# Side-chain swaps in a minibinder against an *Apostasia shenzhenica* protein

The target was an RNA-directed DNA polymerase-like protein from *Apostasia shenzhenica*, or possibly one domain of it.

Target sequence: MARERQDVIKEEITKLLGAGYIREVQYPLWLTNVVMVRKTSGKWRMCVDFRSLNQACPKDTYPLPRIDTMIDRTVGYRVMSFLDAFSGYHQIWMAKEDEEKTAFITDYDTYCYKVMPFGLKNAGATYQHMIDAVFKNQRGRNLEAYIDDVLVKSKTLTEHLGDLRETLDTLRRYNLKLNPAKCTFGAASGKFLGYLVSVKGIEANPDKISTIQSMPSPKTAKEIQKLAGRINSLGRFISKAGDRCSPFFRCSPFFRCLRNNKKGQWDGECEAAFTKLKKYLTSAPVL

Starting minibinder: MKKKLTEKEFLEKIIEIFIEYLFAVTSEYNPDFVSEGSPEKIRKEFKKKTSKEVEELFKLNKE

Co-folded model of the target and the binder:
Amino acid sequence: MARERQDVIKEEITKLLGAGYIREVQYPLWLTNVVMVRKTSGKWRMCVDFRSLNQACPKDTYPLPRIDTMIDRTVGYRVMSFLDAFSGYHQIWMAKEDEEKTAFITDYDTYCYKVMPFGLKNAGATYQHMIDAVFKNQRGRNLEAYIDDVLVKSKTLTEHLGDLRETLDTLRRYNLKLNPAKCTFGAASGKFLGYLVSVKGIEANPDKISTIQSMPSPKTAKEIQKLAGRINSLGRFISKAGDRCSPFFRCSPFFRCLRNNKKGQWDGECEAAFTKLKKYLTSAPVL
Amino acid sequence: MKKKLTEKEFLEKIIEIFIEYLFAVTSEYNPDFVSEGSPEKIRKEFKKKTSKEVEELFKLNKE
């Protein structure tokens, strides 16, 4: 195992040097250790542990997009493609004065990054800023992007071919690489930012529904708050279900009970509303 | 009036668009991309996965 890890480190360093992503450095003011992480495949991967540097750095103030707003914009789009950027952070050059702050040591030598490394606290905000600029003509129209996750969305199949070509041409022009194994093209639905999305917006997650259905009636204020949090995570699904019952009617008495019982009193009205909610969720509605 | 795309036509065009991108990317040096496996394996897996998604799409979203 130690030999295998050393070989992985040497191979990664050689690859990064050859790409021009790192350089040798002497006497850096900041130094970080390498950490080996096991992939889901069981193979080792070299990572640089930037936790100490991250604690020392000011937070980037560039706002990340609101996930719920991005997902709301998928309503009405019948075909989607879910793209995952491959090594996208390596497309951002580090400011020259910041390179040596990323210095890390191996058994062989000391190096620093010339490109934005994975694992920096500000990397997400910096990457998002670039992606927003790259896709400025597509954001909100036929594309949503959050860090490494890109959703191409279209109202018709014919439009989707053009929307995909526009997106891939842009990625190619800016030398942004996809991870093909994690991409899904031409789907009616898929996972985006932890949610299952489709033409109807957020689809019900069976695990979240099952959790609520198996949950006993809460008896304390803490348990009521926990239930409220779980219901809030389904809120868009419940309001968008738009089926045989008005969302306001089905949810209104239950939310009123939750507000009235912040002090931990669970009464018969709350019990009845909770039972109706469970029965509604048993229908396994699709958005 | 414009023709509607069949399932087969839509799938073929998506595969074409992706393969054009894949060849452009793999023809340029990229050490991270080269280490993910052969382009032929990626192409085969992409076709299989995409065929399943497009089949489901046409069952759910008839145009």
């Amino acid at each position: 195992m130690a030999r295998e890890r050393q070989d992985v480190i040497k191979e990664e360093i050689t690859k990064l040097l050859g790409a021009g992503y790192i350089r040798e450095v002497q006497y850096p003011l900041w130094l970080t250790n390498v950490v080996m992480v096991r992939k889901t495949s069981g193979k080792w991967r070299m990572c640089v542990d930037f936790r100490s540097l991250n604690q020392a750095c000011p937070k980037d103030t560039y706002p990340l997009p609101r996930i719920d707003t991005m997902i709301d914009r998928t309503v009405g789009y019948r075909v989607m493609s879910f793209l995952d950027a491959f090594s996208g952070y390596h497309q951002i050059w580090m400011a020259k004065e910041d390179e040596e702050k990323t210095a890390f040591i191996t058994d062989y030598d000391t190096y620093c990054y010339k490109v934005m490394p994975f694992g920096l606290k500000n990397a997400g905000a910096t990457y998002q800023h670039m992606i927003d600029a790259v896709f400025k003509n597509q954001r909100g129209r036929n594309l949503e992007a959050y860090i490494d996750d890109v959703l191409v969305k279209s109202k018709t199949l014919t439009e989707h071919l053009g929307d995909l070509r526009e997106t891939l041409d842009t990625l190619r022009r800016y030398n942004l690489k996809l991870n093909p194994a994690k991409c899904t093209f031409g789907a009616a639905s898929g996972k985006f930012l932890g949610y299952l999305v489709s033409v109807k917006g957020i689809e019900a997650n069976p695990d979240k529904i099952s959790t609520i259905q198996s949950m006993p009636s809460p008896k304390t204020a803490k348990e009521i708050q926990k239930l409220a949090g779980r219901i809030n995570s389904l809120g868009r699904f419940i309001s968008k279900a738009g089926d045989r019952c008005s969302p306001f009617f089905r949810c209104s008495p239950f939310f009123r009970c939750l507000r009235n019982n912040k002090k931990g009193q669970w009464d018969g009205e709350c019990e009845a509303a909770f039972t109706k909610l469970k029965k509604y969720l048993t229908s396994a509605p699709v958005l | 009036m414009k023709k509607k795309l069949t399932e087969k036509e839509f799938l073929e065009k998506i595969i074409e668009i992706f393969i054009e991108y894949l060849f452009a990317v793999t023809s340029e040096y990229n050490p991270d991309f080269v280490s993910e496996g052969s382009p032929e394996k990626i192409r085969k897996e992409f076709k299989k996965k995409t065929s399943k998604e497009v089949e489901e799409l046409f069952k759910l979203n008839k145009e």

The site comprised a target helix bearing Leu157, Leu161, Leu164 and Leu168, a loop around Pro180, and a strand carrying Phe185. The binder's first helix laid Phe10, Ile14, Ile17, Phe18 and Tyr21 along this largely hydrophobic surface, while its second helix covered the strand. The binder had 63 residues, so all higher residue numbers belong to the target.

All structures and binding effects were predicted rather than measured, and could be mistaken. Each design was compared with the best so far, termed the reference, which was initially the starting minibinder.

## 1. Design I17A

Should the binder carry I17A, its affinity was predicted to hold steady. In the first helix, Ile17 had rested against target Leu161, Leu164 and Arg165, whereas alanine only grazed Arg165 and Leu168. The larger side chain seemed dispensable, perhaps because its neighbours supplied enough packing. The reference was unchanged.

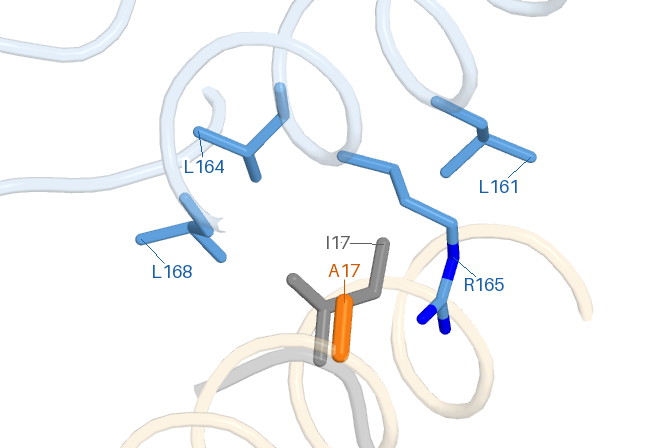
I17A, with the old side chain in gray, the new in orange, and target Leu161, Leu164, Arg165 and Leu168 in blue. Throughout, dashed lines are the polar contacts of just the one model drawn; a bond that most other predictions lack is treated as absent in the text.

## 2. Design F33M+F46H+E53W

Carrying F33M+F46H+E53W, the binder was expected to be far weaker than the reference. Loop residue Phe33 had contacted target Phe86 and Pro180; in the second helix, Phe46 had met Phe185, and Glu53 had met Thr184 and Ala187. The variant could not be placed reliably on the target, so no new contacts were available to explain the loss or implicate one swap. It was discarded.

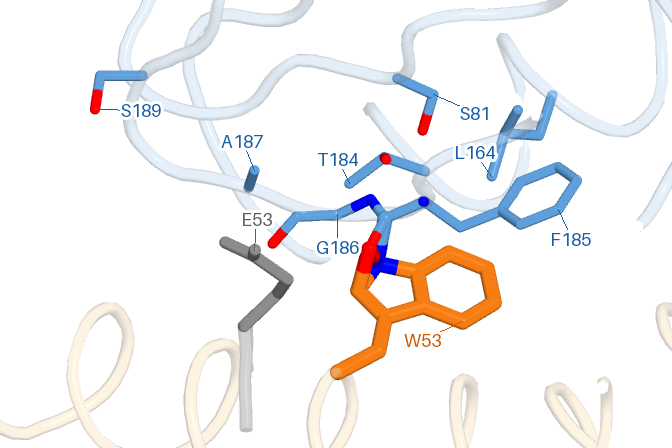
E53W beside target Thr184, Phe185, Gly186 and Ala187.

## 3. Design F18Y

With F18Y in place, modelled binding was about the same as for the reference. This first-helix ring kept its contact with target Phe185 but lost Pro180, as did binder Phe33 and Ile42. New packing by binder Tyr21 on Leu171 and Val25 on Arg172 may have compensated. The added hydroxyl brought no net benefit, and Phe18 stayed.

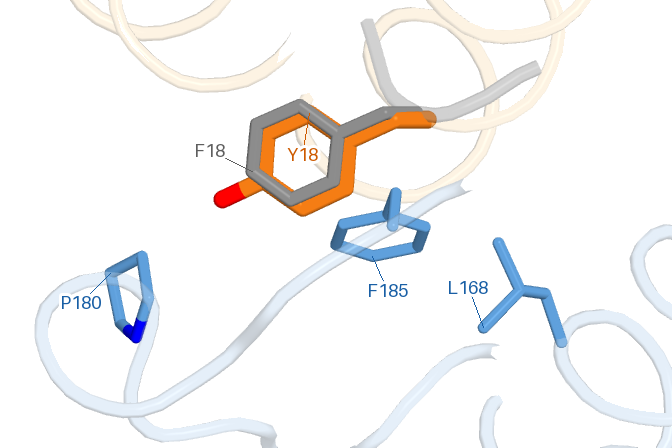
F18Y among target Leu168, Pro180 and Phe185.

## 4. Design L22Y+F46L+K49R

Versus the reference, the L22Y+F46L+K49R variant was predicted to be the stronger binder. In the first helix, Leu22 had made no lasting contact, but tyrosine reached target Pro180. In the second, Leu46 preserved the packing against Phe185. Lys49 had hydrogen-bonded to Thr184 and the Cys183 backbone; arginine bonded to the backbones of Pro180 and Cys183 and lay against Ala181.

Aromatic rings pack well on proline, and arginine can donate hydrogen bonds to several carbonyls, so a better hold on the target loop plausibly explained the gain. No swap could be credited alone, and all three entered the new reference.

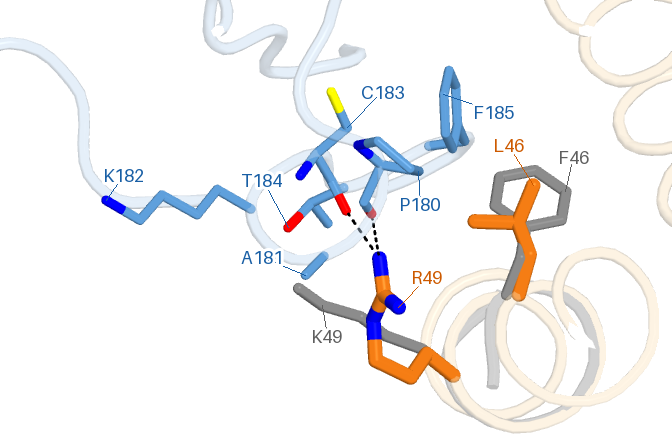
K49R and F46L along target Pro180 to Phe185.

## 5. Design K13L

With K13L, computed binding came out about equal to the reference. Leucine touched target Leu161 from the first helix just as lysine had, suggesting that lysine's aliphatic stem already sufficed. Lys13 was retained.

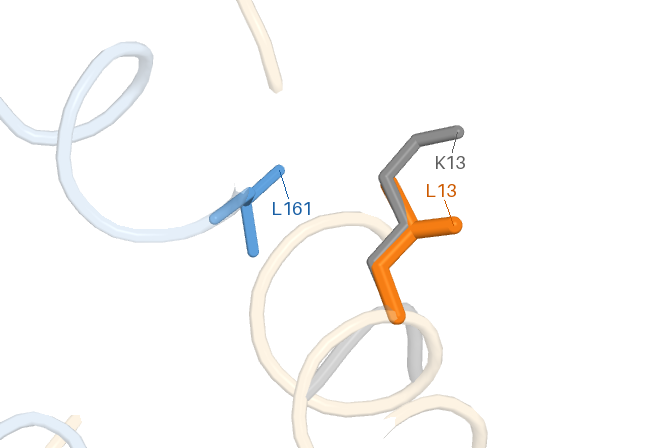
K13L next to target Leu161.

## 6. Design K13Q

Should the binder carry K13Q, its affinity was expected to stay level. Glutamine likewise kept the contact with target Leu161, so charged, hydrophobic and neutral polar side chains all appeared acceptable here. The swap was not adopted.

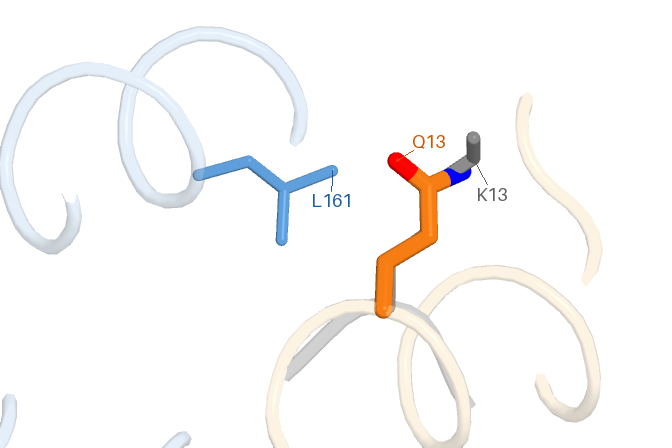
K13Q next to target Leu161.

## 7. Design R49K

Carrying R49K, the binder was predicted to be no different from the reference. The restored lysine hydrogen-bonded to the target backbone at Ala181 and Cys183, instead of Pro180 and Cys183, and binder Asn61 gained a bond to Arg78. Arg49 stayed, but this reversion suggested that the gain in design 4 owed more to L22Y, F46L or both.

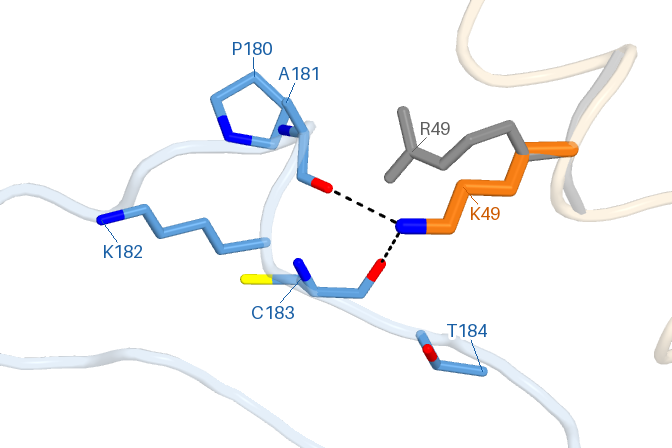
R49K beside target Pro180 to Thr184.

## 8. Design I42F

With I42F in place, modelled binding was stronger than for the reference. Ile42, in the second helix, had only brushed target Pro180, whereas phenylalanine packed against it. Binder loop residues Asn30 and Phe33 also closed on Pro180, and Asn30 hydrogen-bonded to Asn179. Arg49 lost its bonds to Pro180 and Cys183 and its packing on Ala181, but fuller enclosure of the proline apparently outweighed this. The design became the reference.

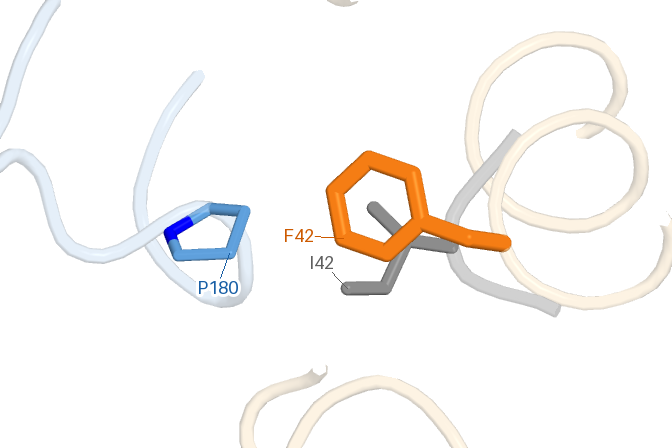
I42F beside target Pro180.

## 9. Design N61L

Versus the reference, the N61L variant was predicted to bind equally well. Near the end of the second helix, a hydrogen bond to target Arg78 gave way to packing against Arg78 and Leu157. The exchange of polar for nonpolar contact seemed roughly even, and Asn61 remained.

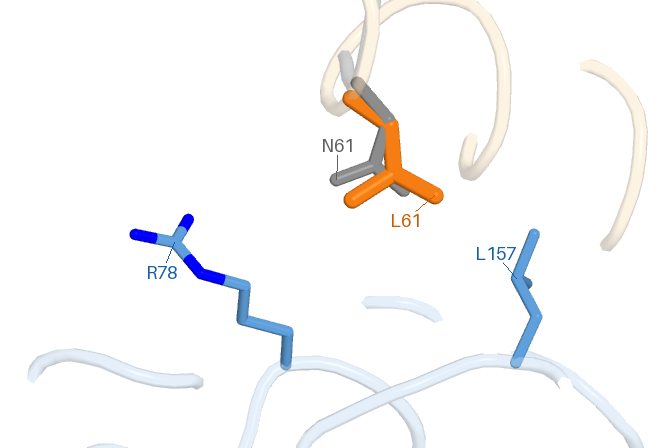
N61L with target Arg78 and Leu157.

## 10. Design R49K+V54A+L57F

With R49K+V54A+L57F, all in the second helix, computed binding came out far weaker than for the reference. Lys49 kept arginine's bond to the target Ala181 backbone and added one to Cys183, while Ala54, like valine, scarcely met Gly186. Phe57 retained leucine's contacts with Val79, Leu157 and Ala188 and added Arg78. Elsewhere, however, binder Tyr22 and Asn30 left Pro180, and the bond to Asn179 disappeared.

R49K had been neutral in an earlier reference, so altered bulk at positions 54 and 57 may have loosened the hold on the target loop. None of the swaps was kept.

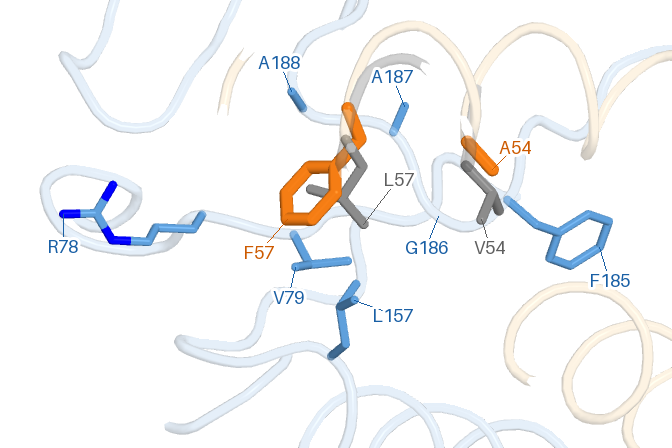
L57F and V54A near target Arg78, Val79, Leu157, Gly186 and Ala188.

## 11. Design F10L+K13A+E53R

Should the binder carry F10L+K13A+E53R, its affinity was predicted to fall. In the first helix, Leu10 kept target Leu157 and Leu161 but lost the ring's contact with His160. Ala13 still touched Leu161, and Arg53 still met Thr184 and Ala187. Reduced packing or the charge reversal at position 53 could have been responsible, but their effects were not separated. The reference stood.

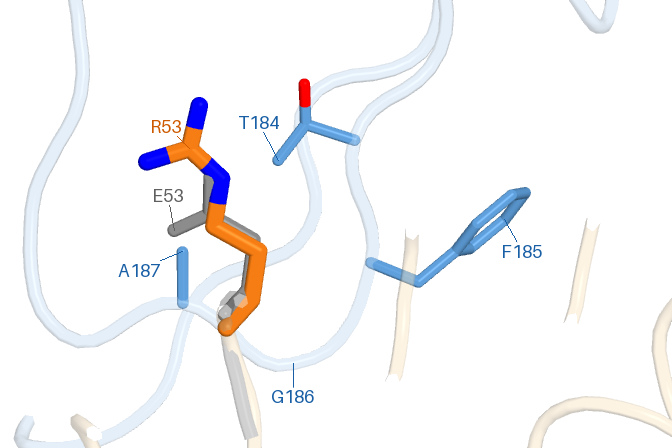
E53R over target Thr184 to Ala187.

## 12. Design K13L

Carrying K13L, now alongside Phe42, the binder was expected to match the reference. Leucine again reproduced lysine's contact with target Leu161, and the extra hydrophobicity appeared to add nothing. Lys13 stayed.

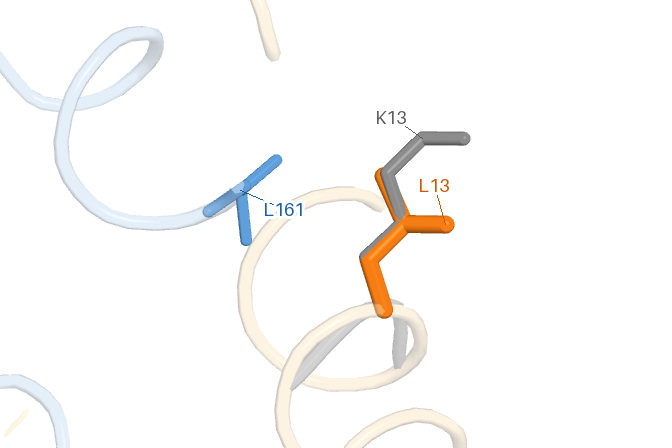
K13L facing target Leu161.

## 13. Design K13L+T26L+E53I

With K13L+T26L+E53I in place, modelled binding was far weaker than for the reference. The binder shifted on the target. Loop position 26, previously without a stable contact, just reached target Leu178, but position 13 left Leu161 and position 53 left Thr184 and Ala187. Binder Asn30 also lost Asn179 and Pro180, and Phe33 lost Ala181. Because K13L alone was neutral, the likelier cause was T26L, E53I or the combination. The design was set aside.

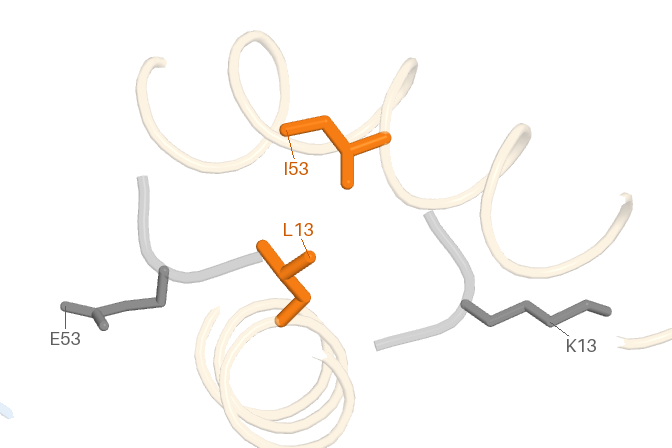
E53I and K13L, with the old binder laid onto the new pose and no target residue near enough to draw.

## 14. Design K8E

Versus the reference, the K8E variant was predicted to be an equally good binder. Neither lysine nor glutamate at this first-helix position engaged the target consistently, which probably explained why reversing the charge mattered little. The swap was not retained.

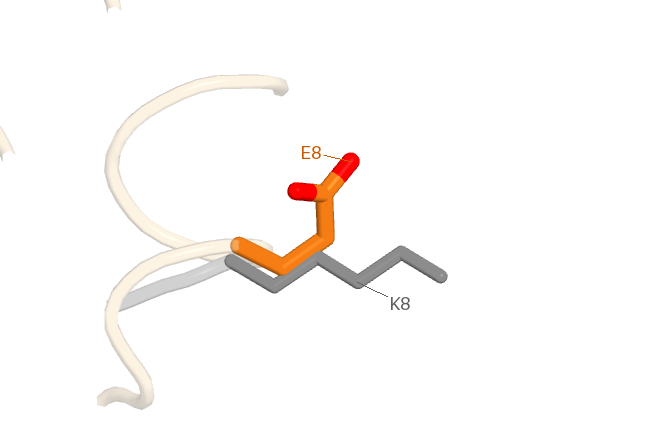
K8E, with no target residue near enough to draw.

## The final design and the preferences of the site

The best design overall was design 8, which carried L22Y+I42F+F46L+K49R and was predicted to bind more strongly than the start, with a confidently modelled interface.

Final sequence: MKKKLTEKEFLEKIIEIFIEYYFAVTSEYNPDFVSEGSPEKFRKELKKRTSKEVEELFKLNKE

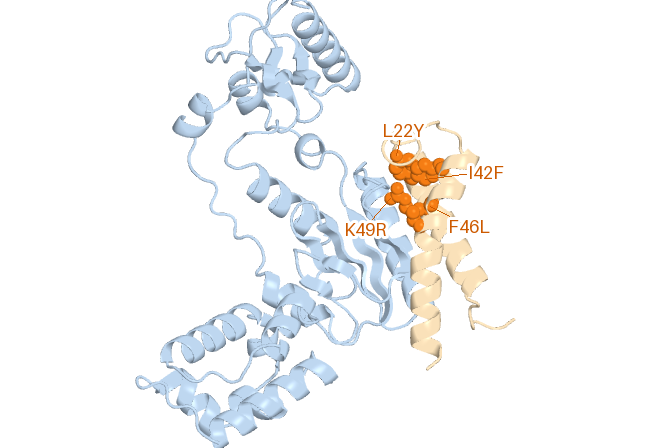
The final complex, with the target in pale blue, the binder in pale orange and the swapped side chains as orange spheres.

The predictions favored enclosing target Pro180 with aromatic side chains: Phe42, the only swap to improve the design alone, together with Phe18, Tyr22 and Phe33, supported by Asn30 bonding to Asn179. Hydrophobic Phe10, Ile14, Leu46 and Leu57 covered the target's helical leucines and Phe185. Binder Tyr21 bonded to the Leu176 and Leu178 backbones, and Glu20 formed a salt bridge with Arg165, although neither was varied. Position 49 accepted lysine or arginine as a donor to the target backbone, and positions 8, 13, 17, 18 and 61 tolerated the single swaps tried.

The predictions disfavored combinations that drew the binder's loop away from Asn179 and Pro180, including one that shrank Val54 while enlarging Leu57. Every design that replaced Glu53 also fared worse, so keeping glutamate there appeared prudent, although it was never swapped alone.